The target is a sortase domain-containing protein from Clostridium perfringens: MEKEKKSTFEIFSVYQENAKDLESEIKTKFSNKEDYEKYLKEQEAKSLFKRDGIDLNSNDRILTLITCGYDFVNARIVVVAKEID

The starting binder is an antibody Fv: VH: QVQLQQWGAGLLKPSETLSLTCAVYGVSSSTYILYWIRQPPGKGLEWIGEINHYGSTNYNPSLKSRVTISVDTSKNQFSLKLSSVTAADTAVYYCARLDFILDESGFHVPNIWGQGTMVTVSS VL: DIQMTQSPSSLSASVGDRVTITCRASQSINGFLNWYQQKPGKAPKLLIYATAFLQSGVPSRFSGSGSGTDFTLTISSLQPEDFATYYCQQHNRDSSTFGQGTKLEIK

Predicted starting complex, target first:
């Protein structure tokens, strides 16, 4: 039996964004660790739910989930979580 | 399933402190926000405040001087204290989980409420 | 503080009717706008979150729309189980505010 890997994630940001703005809001390339840490803090600051207390740094791996739009709706829900373990 | 169970005294005299507890059962995720919401008889819902699993709080500004929300993470128990009560504080009080969660089942938008506690403040 | 004002405060309708309930914010919201259904003696039930997203298990006859300060909940064809009180809620990082409610009654 192949070993099953389990990854645990902690949500640190949930926000709503217009679909046309998602490309500029969601980054996949970073010039250095400081650029990445700035991005993580900006994503947390966008959260509509208070998640203070979480420690975000350049070593964190993150998962970004974006909901599909409903008919006639251009808004998306963005959920950002960091891997713990 | 995640469930919320609440308890505390339901009859108070003016100037006493309301004290309610909400226990969280069946949690598969360690990260969540717990909300306290009240509803006076025949009236609408009023947000009292919230607390995250780190102990960070937000309070309704109209109640902030009288309200304290706290957590005992070892027991998964949350408390609401509202000091100096008056008849205007008579209401059904709810705890609730209304934030977003990510667990083994994927992304969920919870709508989990405690059973409610009727608190009556005598006139 | 953001105030949420619902219109109408009460409404009489028949099964099969199309019903629209509105919620107006005192200033443009930067947050989620949610809709709840509440029946007597019960806790509220989430119907719509983030303006237009249906909660799991909610019938497709419910829909939401709006932006800025003006939001609507629509029931396209009213069913007997839809007679209840409806609340909008604004939630952001700093606060949460409910509308005063709209009571939907049988005509």
């Amino acid at each position: 039996m192949e070993k099953e890997k389990k990854s645990t994630f902690e949500i640190f940001s949930v926000y709503q964004e217009n679909a046309k703005d998602l490309e500029s809001e969601i980054k996949t390339k970073f010039s250095n660790k400081e650029d990445y840490e700035k991005y993580l803090k900006e994503q947390e600051a966008k959260s509509l739910f208070k998640r203070d207390g979480i420690d975000l740094n350049s070593n964190d791996r993150i998962l970004t989930l974006i909901t599909c739009g409903y008919d006639f709706v251009n808004a998306r829900i963005v959920v950002v979580a960091k891997e713990i373990d | 399933q995640v469930q919320l169970q609440q308890w505390g005294a339901g009859l108070l005299k003016p100037s006493e402190t309301l004290s309610l507890t909400c226990a969280v059962y069946g949690v598969s995720s360690s990260t969540y926000i717990l909300y306290w919401i009240r509803q006076p008889p025949g009236k609408g819902l009023e947000w009292i405040g919230e607390i995250n699993h780190y102990g960070s709080t937000n309070y309704n500004p109209s109640l902030k001087s009288r309200v304290t929300i706290s957590v005992d993470t070892s027991k998964n128990q949350f408390s609401l204290k509202l000091s100096s009560v008056t008849a205007a504080d008579t209401a059904v009080y709810y705890c609730a989980r209304l934030d977003f969660i990510l667990d083994e089942s994927g992304f969920h938008v919870p709508n989990i409420w405690g059973q409610g506690t009727m608190v009556t403040v005598s006139s | 503080d953001i105030q949420m004002t619902q219109s109408p405060s009460s409404l009489s309708a028949s099964v099969g009717d199309r019903v629209t309930i509105t919620c107006r914010a005192s200033q443009s919201i930067n947050g989620f706008l949610n809709w709840y259904q509440q029946k007597p003696g019960k806790a509220p039930k989430l119907l719509i979150y983030a303006t237009a997203f249906l909660q799991s298990g909610v019938p497709s006859r419910f829909s939401g729309s709006g932006s800025g300060t003006d939001f609507t909940l629509t029931i396209s064809s009213l069913q007997p189980e839809d007679f209840a009180t409806y609340y909008c809620q604004q939630h952001n990082r700093d606060s949460s505010t409910f509308g005063q409610g709209t009571k939907l009654e049988i005509k």

The site combines a largely hydrophobic strand surface (target I11, V14, L65, I77 and V79) with a loop, S47 to D52, that follows the helical E44. This target loop offers nonpolar L48 and F49, then charged K50, R51 and D52. Residues are numbered sequentially along each chain, not by an antibody scheme. All structures and binding effects here are computed predictions, not measurements.

Round 1 applies heavy-chain N52D + F100L to the starting design, and predicted affinity decreases sharply. Heavy-chain N52, in CDR-H2, hydrogen-bonds to the backbone of target K50 and D52, while heavy-chain F100, in CDR-H3, lies against target V14, F49 and I77. Aspartate lacks the amide's hydrogen-bond donor, and leucine offers less surface than phenylalanine. Either could matter, but the variant has no reliable bound structure to inspect.

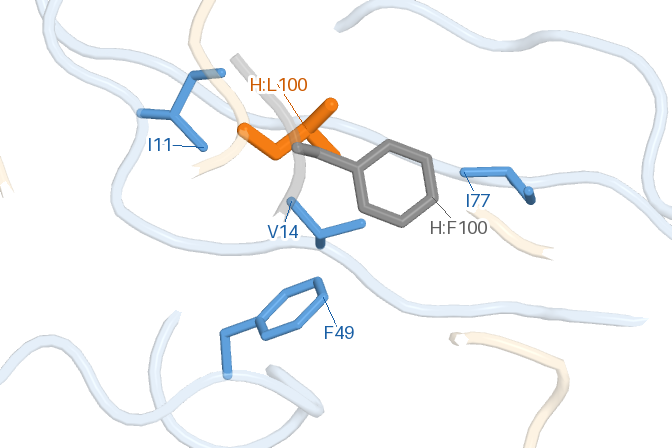
Heavy-chain F100L is shown near target I11, V14, F49 and I77, with the old side chain gray, the new one orange and target residues blue. Each close-up shows one of several predicted models, with close polar atoms joined by dashes; a bond that most other predictions lack is treated as absent in the text.

Round 2 tries heavy-chain L102Y + light-chain R93E, and predicted binding is much weaker. Heavy-chain L102, in CDR-H3, rests on target I11 and L65, where tyrosine may be too bulky. Light-chain R93, in CDR-L3, forms a salt bridge with target E44 and hydrogen-bonds to the backbone of E44 and S47. Glutamate would turn that attraction into repulsion, although the variant's placement is uncertain.

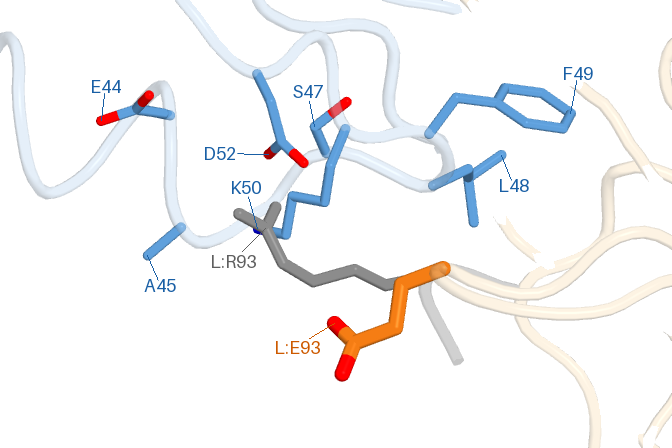
Light-chain R93E is shown with target E44, S47, L48 and their neighbors.

In round 3, heavy-chain T31I + light-chain R93E is predicted to be very harmful. Heavy-chain T31, in CDR-H1, touches target E10, an unpromising partner for nonpolar isoleucine. Again no dependable complex emerges. The repeated charge reversal is the natural suspect, though it is not tested alone.

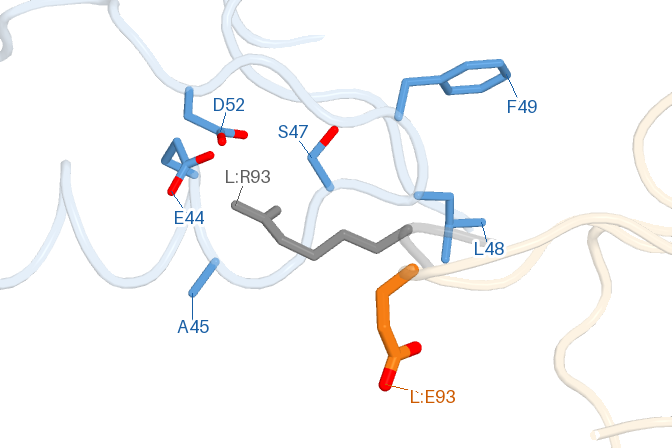
Light-chain R93E is overlaid on the earlier complex beside target E44, S47 and L48.

Round 4 makes heavy-chain Y32G + S56D, with a large decrease in predicted affinity. Heavy-chain Y32 only grazes target R51, but glycine could loosen CDR-H1. Heavy-chain S56, in CDR-H2, hydrogen-bonds to target D52, so aspartate could bring two negative charges together. Both explanations are inferences, since the new contacts cannot be assigned.

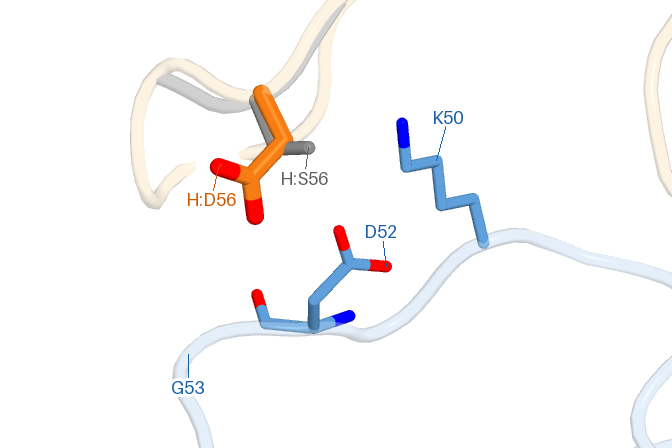
Heavy-chain S56D is overlaid on the earlier complex near target K50, D52 and G53.

With heavy-chain F107H + light-chain R93Q in round 5, predicted binding is far weaker. Heavy-chain F107, in CDR-H3, meets target V79, a nonpolar contact less suited to histidine. Glutamine at light-chain 93 can donate hydrogen bonds but cannot form a salt bridge with target E44. How this variant would sit remains unresolved.

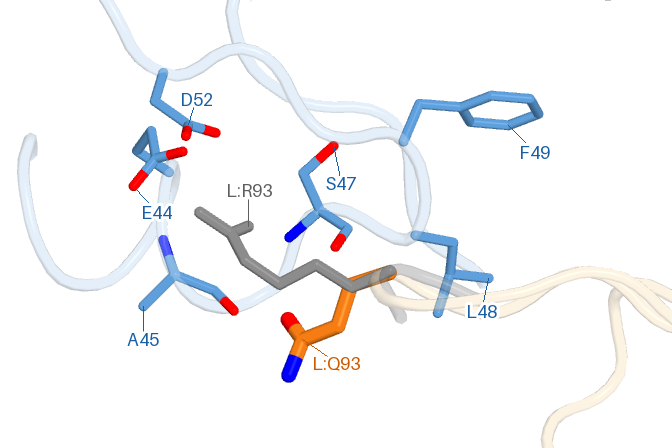
Light-chain R93Q is superimposed on the earlier complex with target E44, S47 and L48.

Round 6 tests heavy-chain F107W + light-chain R93S, and predicted affinity falls steeply, again without a trustworthy structure. Tryptophan may crowd target V79, and serine has neither arginine's reach nor its charge. Every variant lacking light-chain R93 fares badly whatever its partner swap, which suggests that the arginine is an anchor.

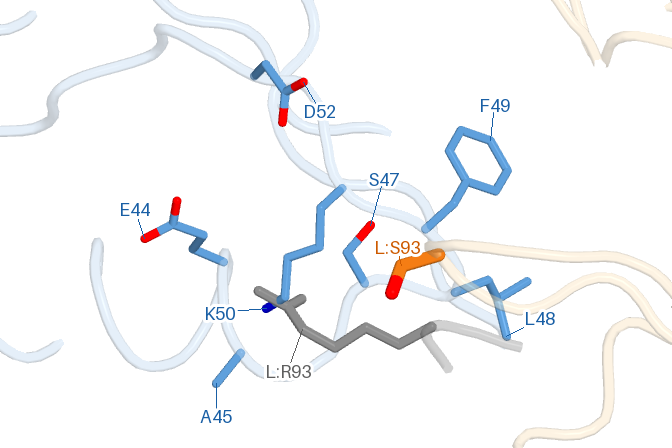
Light-chain R93S appears beside target E44, S47, L48 and K50.

Round 7 introduces heavy-chain N52I + light-chain F53P, which is predicted to be harmless but no real help. The isoleucine replaces backbone hydrogen bonds with packing along target K50, R51 and D52. The proline, in CDR-L2, touches target Y70, whereas phenylalanine touches I77. New packing may offset the losses, so an amide at heavy-chain 52 appears dispensable. The starting design remains the running best.

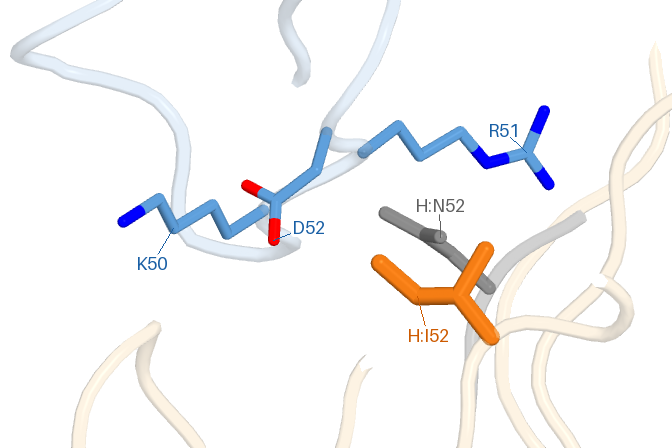
Heavy-chain N52I is shown against target K50, R51 and D52.

Round 8 makes heavy-chain E104D + light-chain L33Y, and predicted affinity increases. Heavy-chain E104, in CDR-H3, has no lasting partner, but the shorter aspartate forms a salt bridge with target K6. Light-chain 33 makes no sustained target contact in either form, so any effect is probably indirect, through the shape of CDR-L1. Elsewhere, heavy-chain F107 gains target L65 and light-chain F53 gains target T67, while light-chain A52 loses target V73. The credit cannot be divided, and both swaps enter the running best.

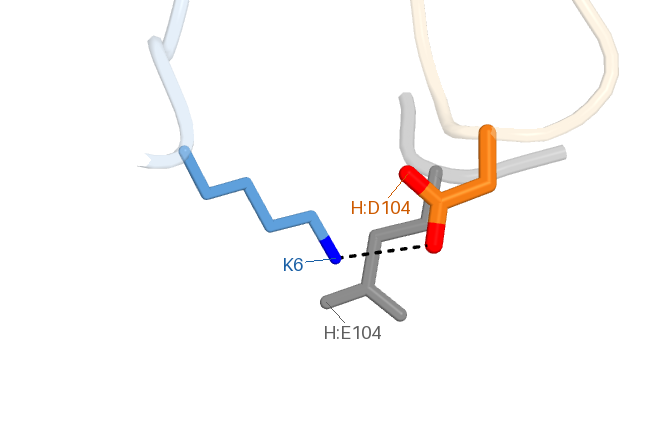
Heavy-chain E104D is shown with target K6.

In round 9, heavy-chain I33R + light-chain G31L makes predicted binding much weaker. Heavy-chain I33, in CDR-H1, fits against target F49 and R51. Arginine finds a hydrogen bond to the target K50 backbone, but gives up that packing and puts a positive charge beside target R51, probably a poor trade. Light-chain 31 merely brushes target Q16 and L48 both before and after.

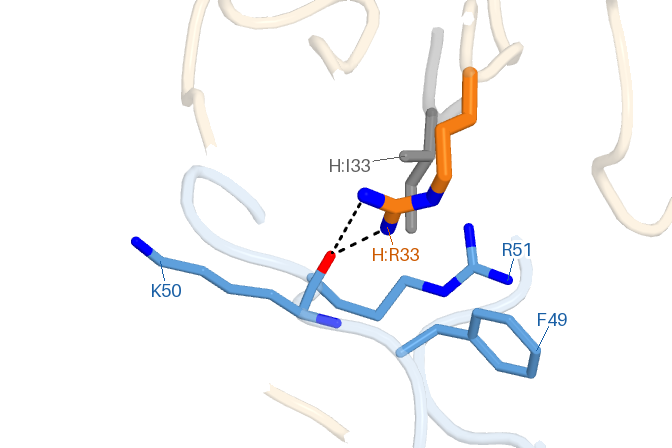
Heavy-chain I33R appears among target F49, K50 and R51.

Round 10 tries light-chain F32Y + Y49T, and predicted affinity decreases. Light-chain F32, in CDR-L1, nestles among target V14, Y15, Q16, L48, F49 and I77, whereas tyrosine keeps only L48. Its hydroxyl may be hard to accommodate in this mostly nonpolar setting. At light-chain framework position 49, the smaller threonine loses contact with target I77. Both swaps remove packing, so either may be responsible.

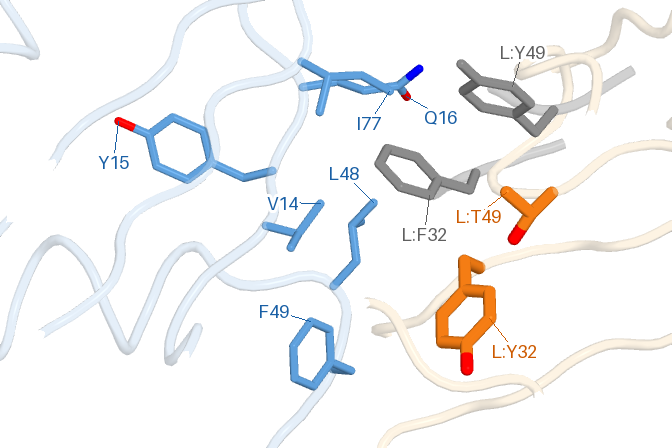
Light-chain F32Y + Y49T is shown with target V14, Y15, Q16, L48, F49 and I77.

Round 11 brings heavy-chain P110E + light-chain N92T, and predicted binding is stronger. Local contacts do not explain this: heavy-chain 110 has no stable target partner, and light-chain 92 only skims target L48, before and after. The antibody does shift on the target, however. Heavy-chain T31 moves from target E10 to I11 and F49, heavy-chain I33 gains target L48, and heavy-chain Y54 loses its hydrogen bond to target E10. Altered CDR-H3 or CDR-L3 conformations may permit this more hydrophobic fit. The pair joins the running best.

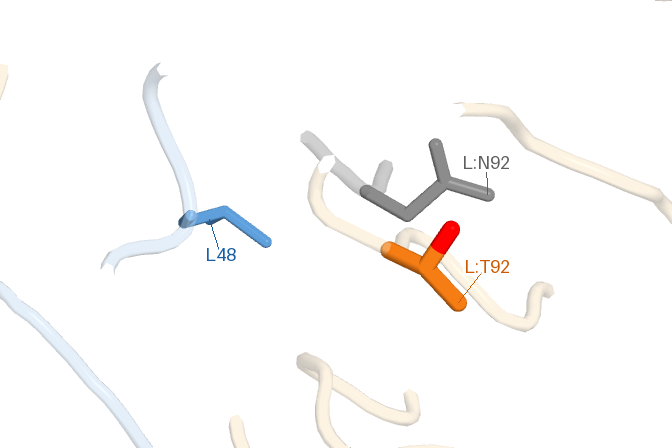
Light-chain N92T is shown next to target L48.

In round 12, heavy-chain F107L + light-chain H91W is predicted to be harmful. Heavy-chain F107 by now spans target V14, T67, I77 and V79, but leucine reaches only V79. In CDR-L3, tryptophan contacts target F49 where histidine contacts L48. The antibody shifts again, regaining hydrogen bonds to target E10 while losing the recent CDR-H1 packing on target I11, L48 and F49. That packing seems the more valuable.

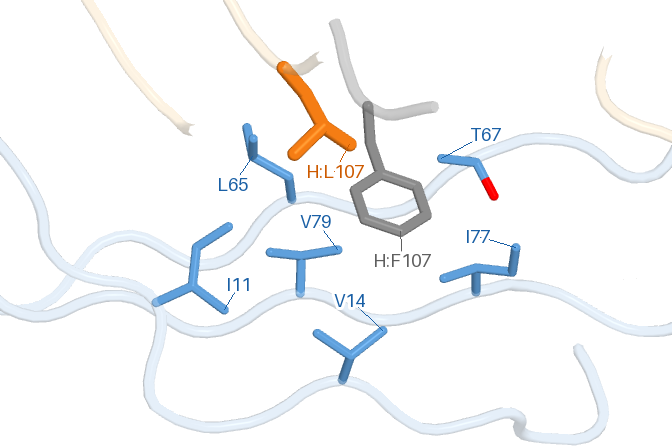
Heavy-chain F107L appears with target V14, T67, I77, V79 and nearby residues.

Round 13 makes heavy-chain T31L + S105D, which is predicted to be helpful. Leucine keeps threonine's contacts with target I11 and F49, and its larger, wholly nonpolar side chain plausibly suits them better. Heavy-chain 105, in CDR-H3, has no persistent target contact as either residue, though a contribution from its charge cannot be excluded. Despite a lost hydrogen bond between heavy-chain Y54 and target R51, this becomes the running best.

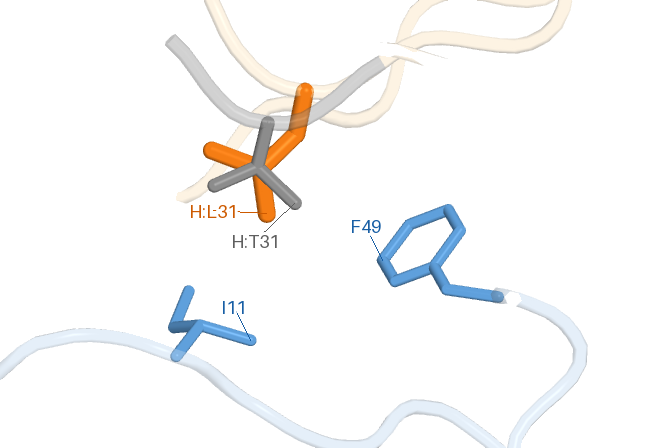
Heavy-chain T31L is shown beside target I11 and F49.

With heavy-chain Y54T + S56R in round 14, predicted binding is weaker. In CDR-H2, tyrosine covers target F49 and R51, while threonine retains only R51. Arginine gains a salt bridge with target D52, but loses serine's hydrogen bond to the target K50 backbone and approaches that lysine's positive charge. Heavy-chain N58 also loses its bond to target K50. The new ion pair apparently cannot repay these costs.

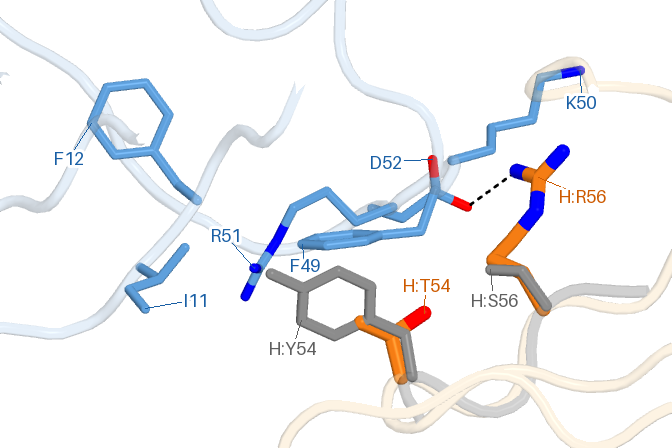
Heavy-chain Y54T + S56R is shown with target F49, K50, R51 and D52.

Round 15 tests heavy-chain Y54I + F107Y, and predicted affinity decreases greatly. Like threonine, isoleucine at heavy-chain 54 keeps target R51 but loses F49, suggesting that the ring supplies needed reach. Tyrosine at heavy-chain 107 retains target V14, T67, I77 and V79. Burying its hydroxyl may be costly, but the contacts alone do not account for so large a drop.

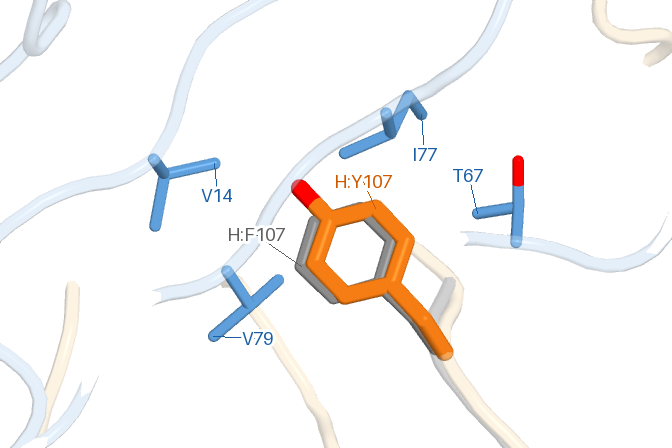
Heavy-chain F107Y appears against target V14, T67, I77 and V79.

The best design overall comes from round 13, with far stronger predicted binding than the start. It carries heavy-chain T31L + E104D + S105D + P110E and light-chain L33Y + N92T.

Its sequence is: VH: QVQLQQWGAGLLKPSETLSLTCAVYGVSSSLYILYWIRQPPGKGLEWIGEINHYGSTNYNPSLKSRVTISVDTSKNQFSLKLSSVTAADTAVYYCARLDFILDDDGFHVENIWGQGTMVTVSS VL: DIQMTQSPSSLSASVGDRVTITCRASQSINGFYNWYQQKPGKAPKLLIYATAFLQSGVPSRFSGSGSGTDFTLTISSLQPEDFATYYCQQHTRDSSTFGQGTKLEIK

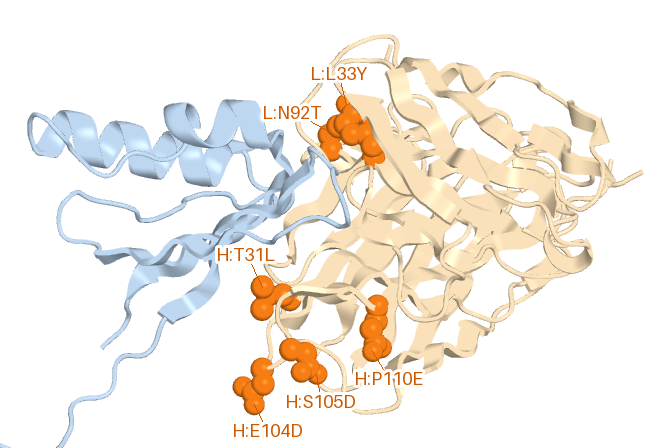
The final complex shows the target in pale blue and the binder in pale orange, with side chains that differ from the start as orange spheres.

For this target, the predictions favor broad nonpolar coverage bordered by polar anchors. Aliphatic side chains at heavy-chain 31, 33 and 102 cover target I11, L48, F49 and L65. Phenylalanines at heavy-chain 100 and 107 and light-chain 32 and 53 cover the region around target V14 and I77, while heavy-chain Y54 reaches target F49. At the edges, the favored residues are arginine at light-chain 93, for target E44 and the nearby backbone, and small polar side chains at heavy-chain 56 and 58, for target K50.

Because the swaps come in pairs, each single preference is an inference. With that caution, the predictions argue against replacing light-chain R93, placing positive charge beside target K50 or R51, shrinking the rings at heavy-chain 54, 100 and 107, or adding hydroxyls to light-chain F32 and heavy-chain F107.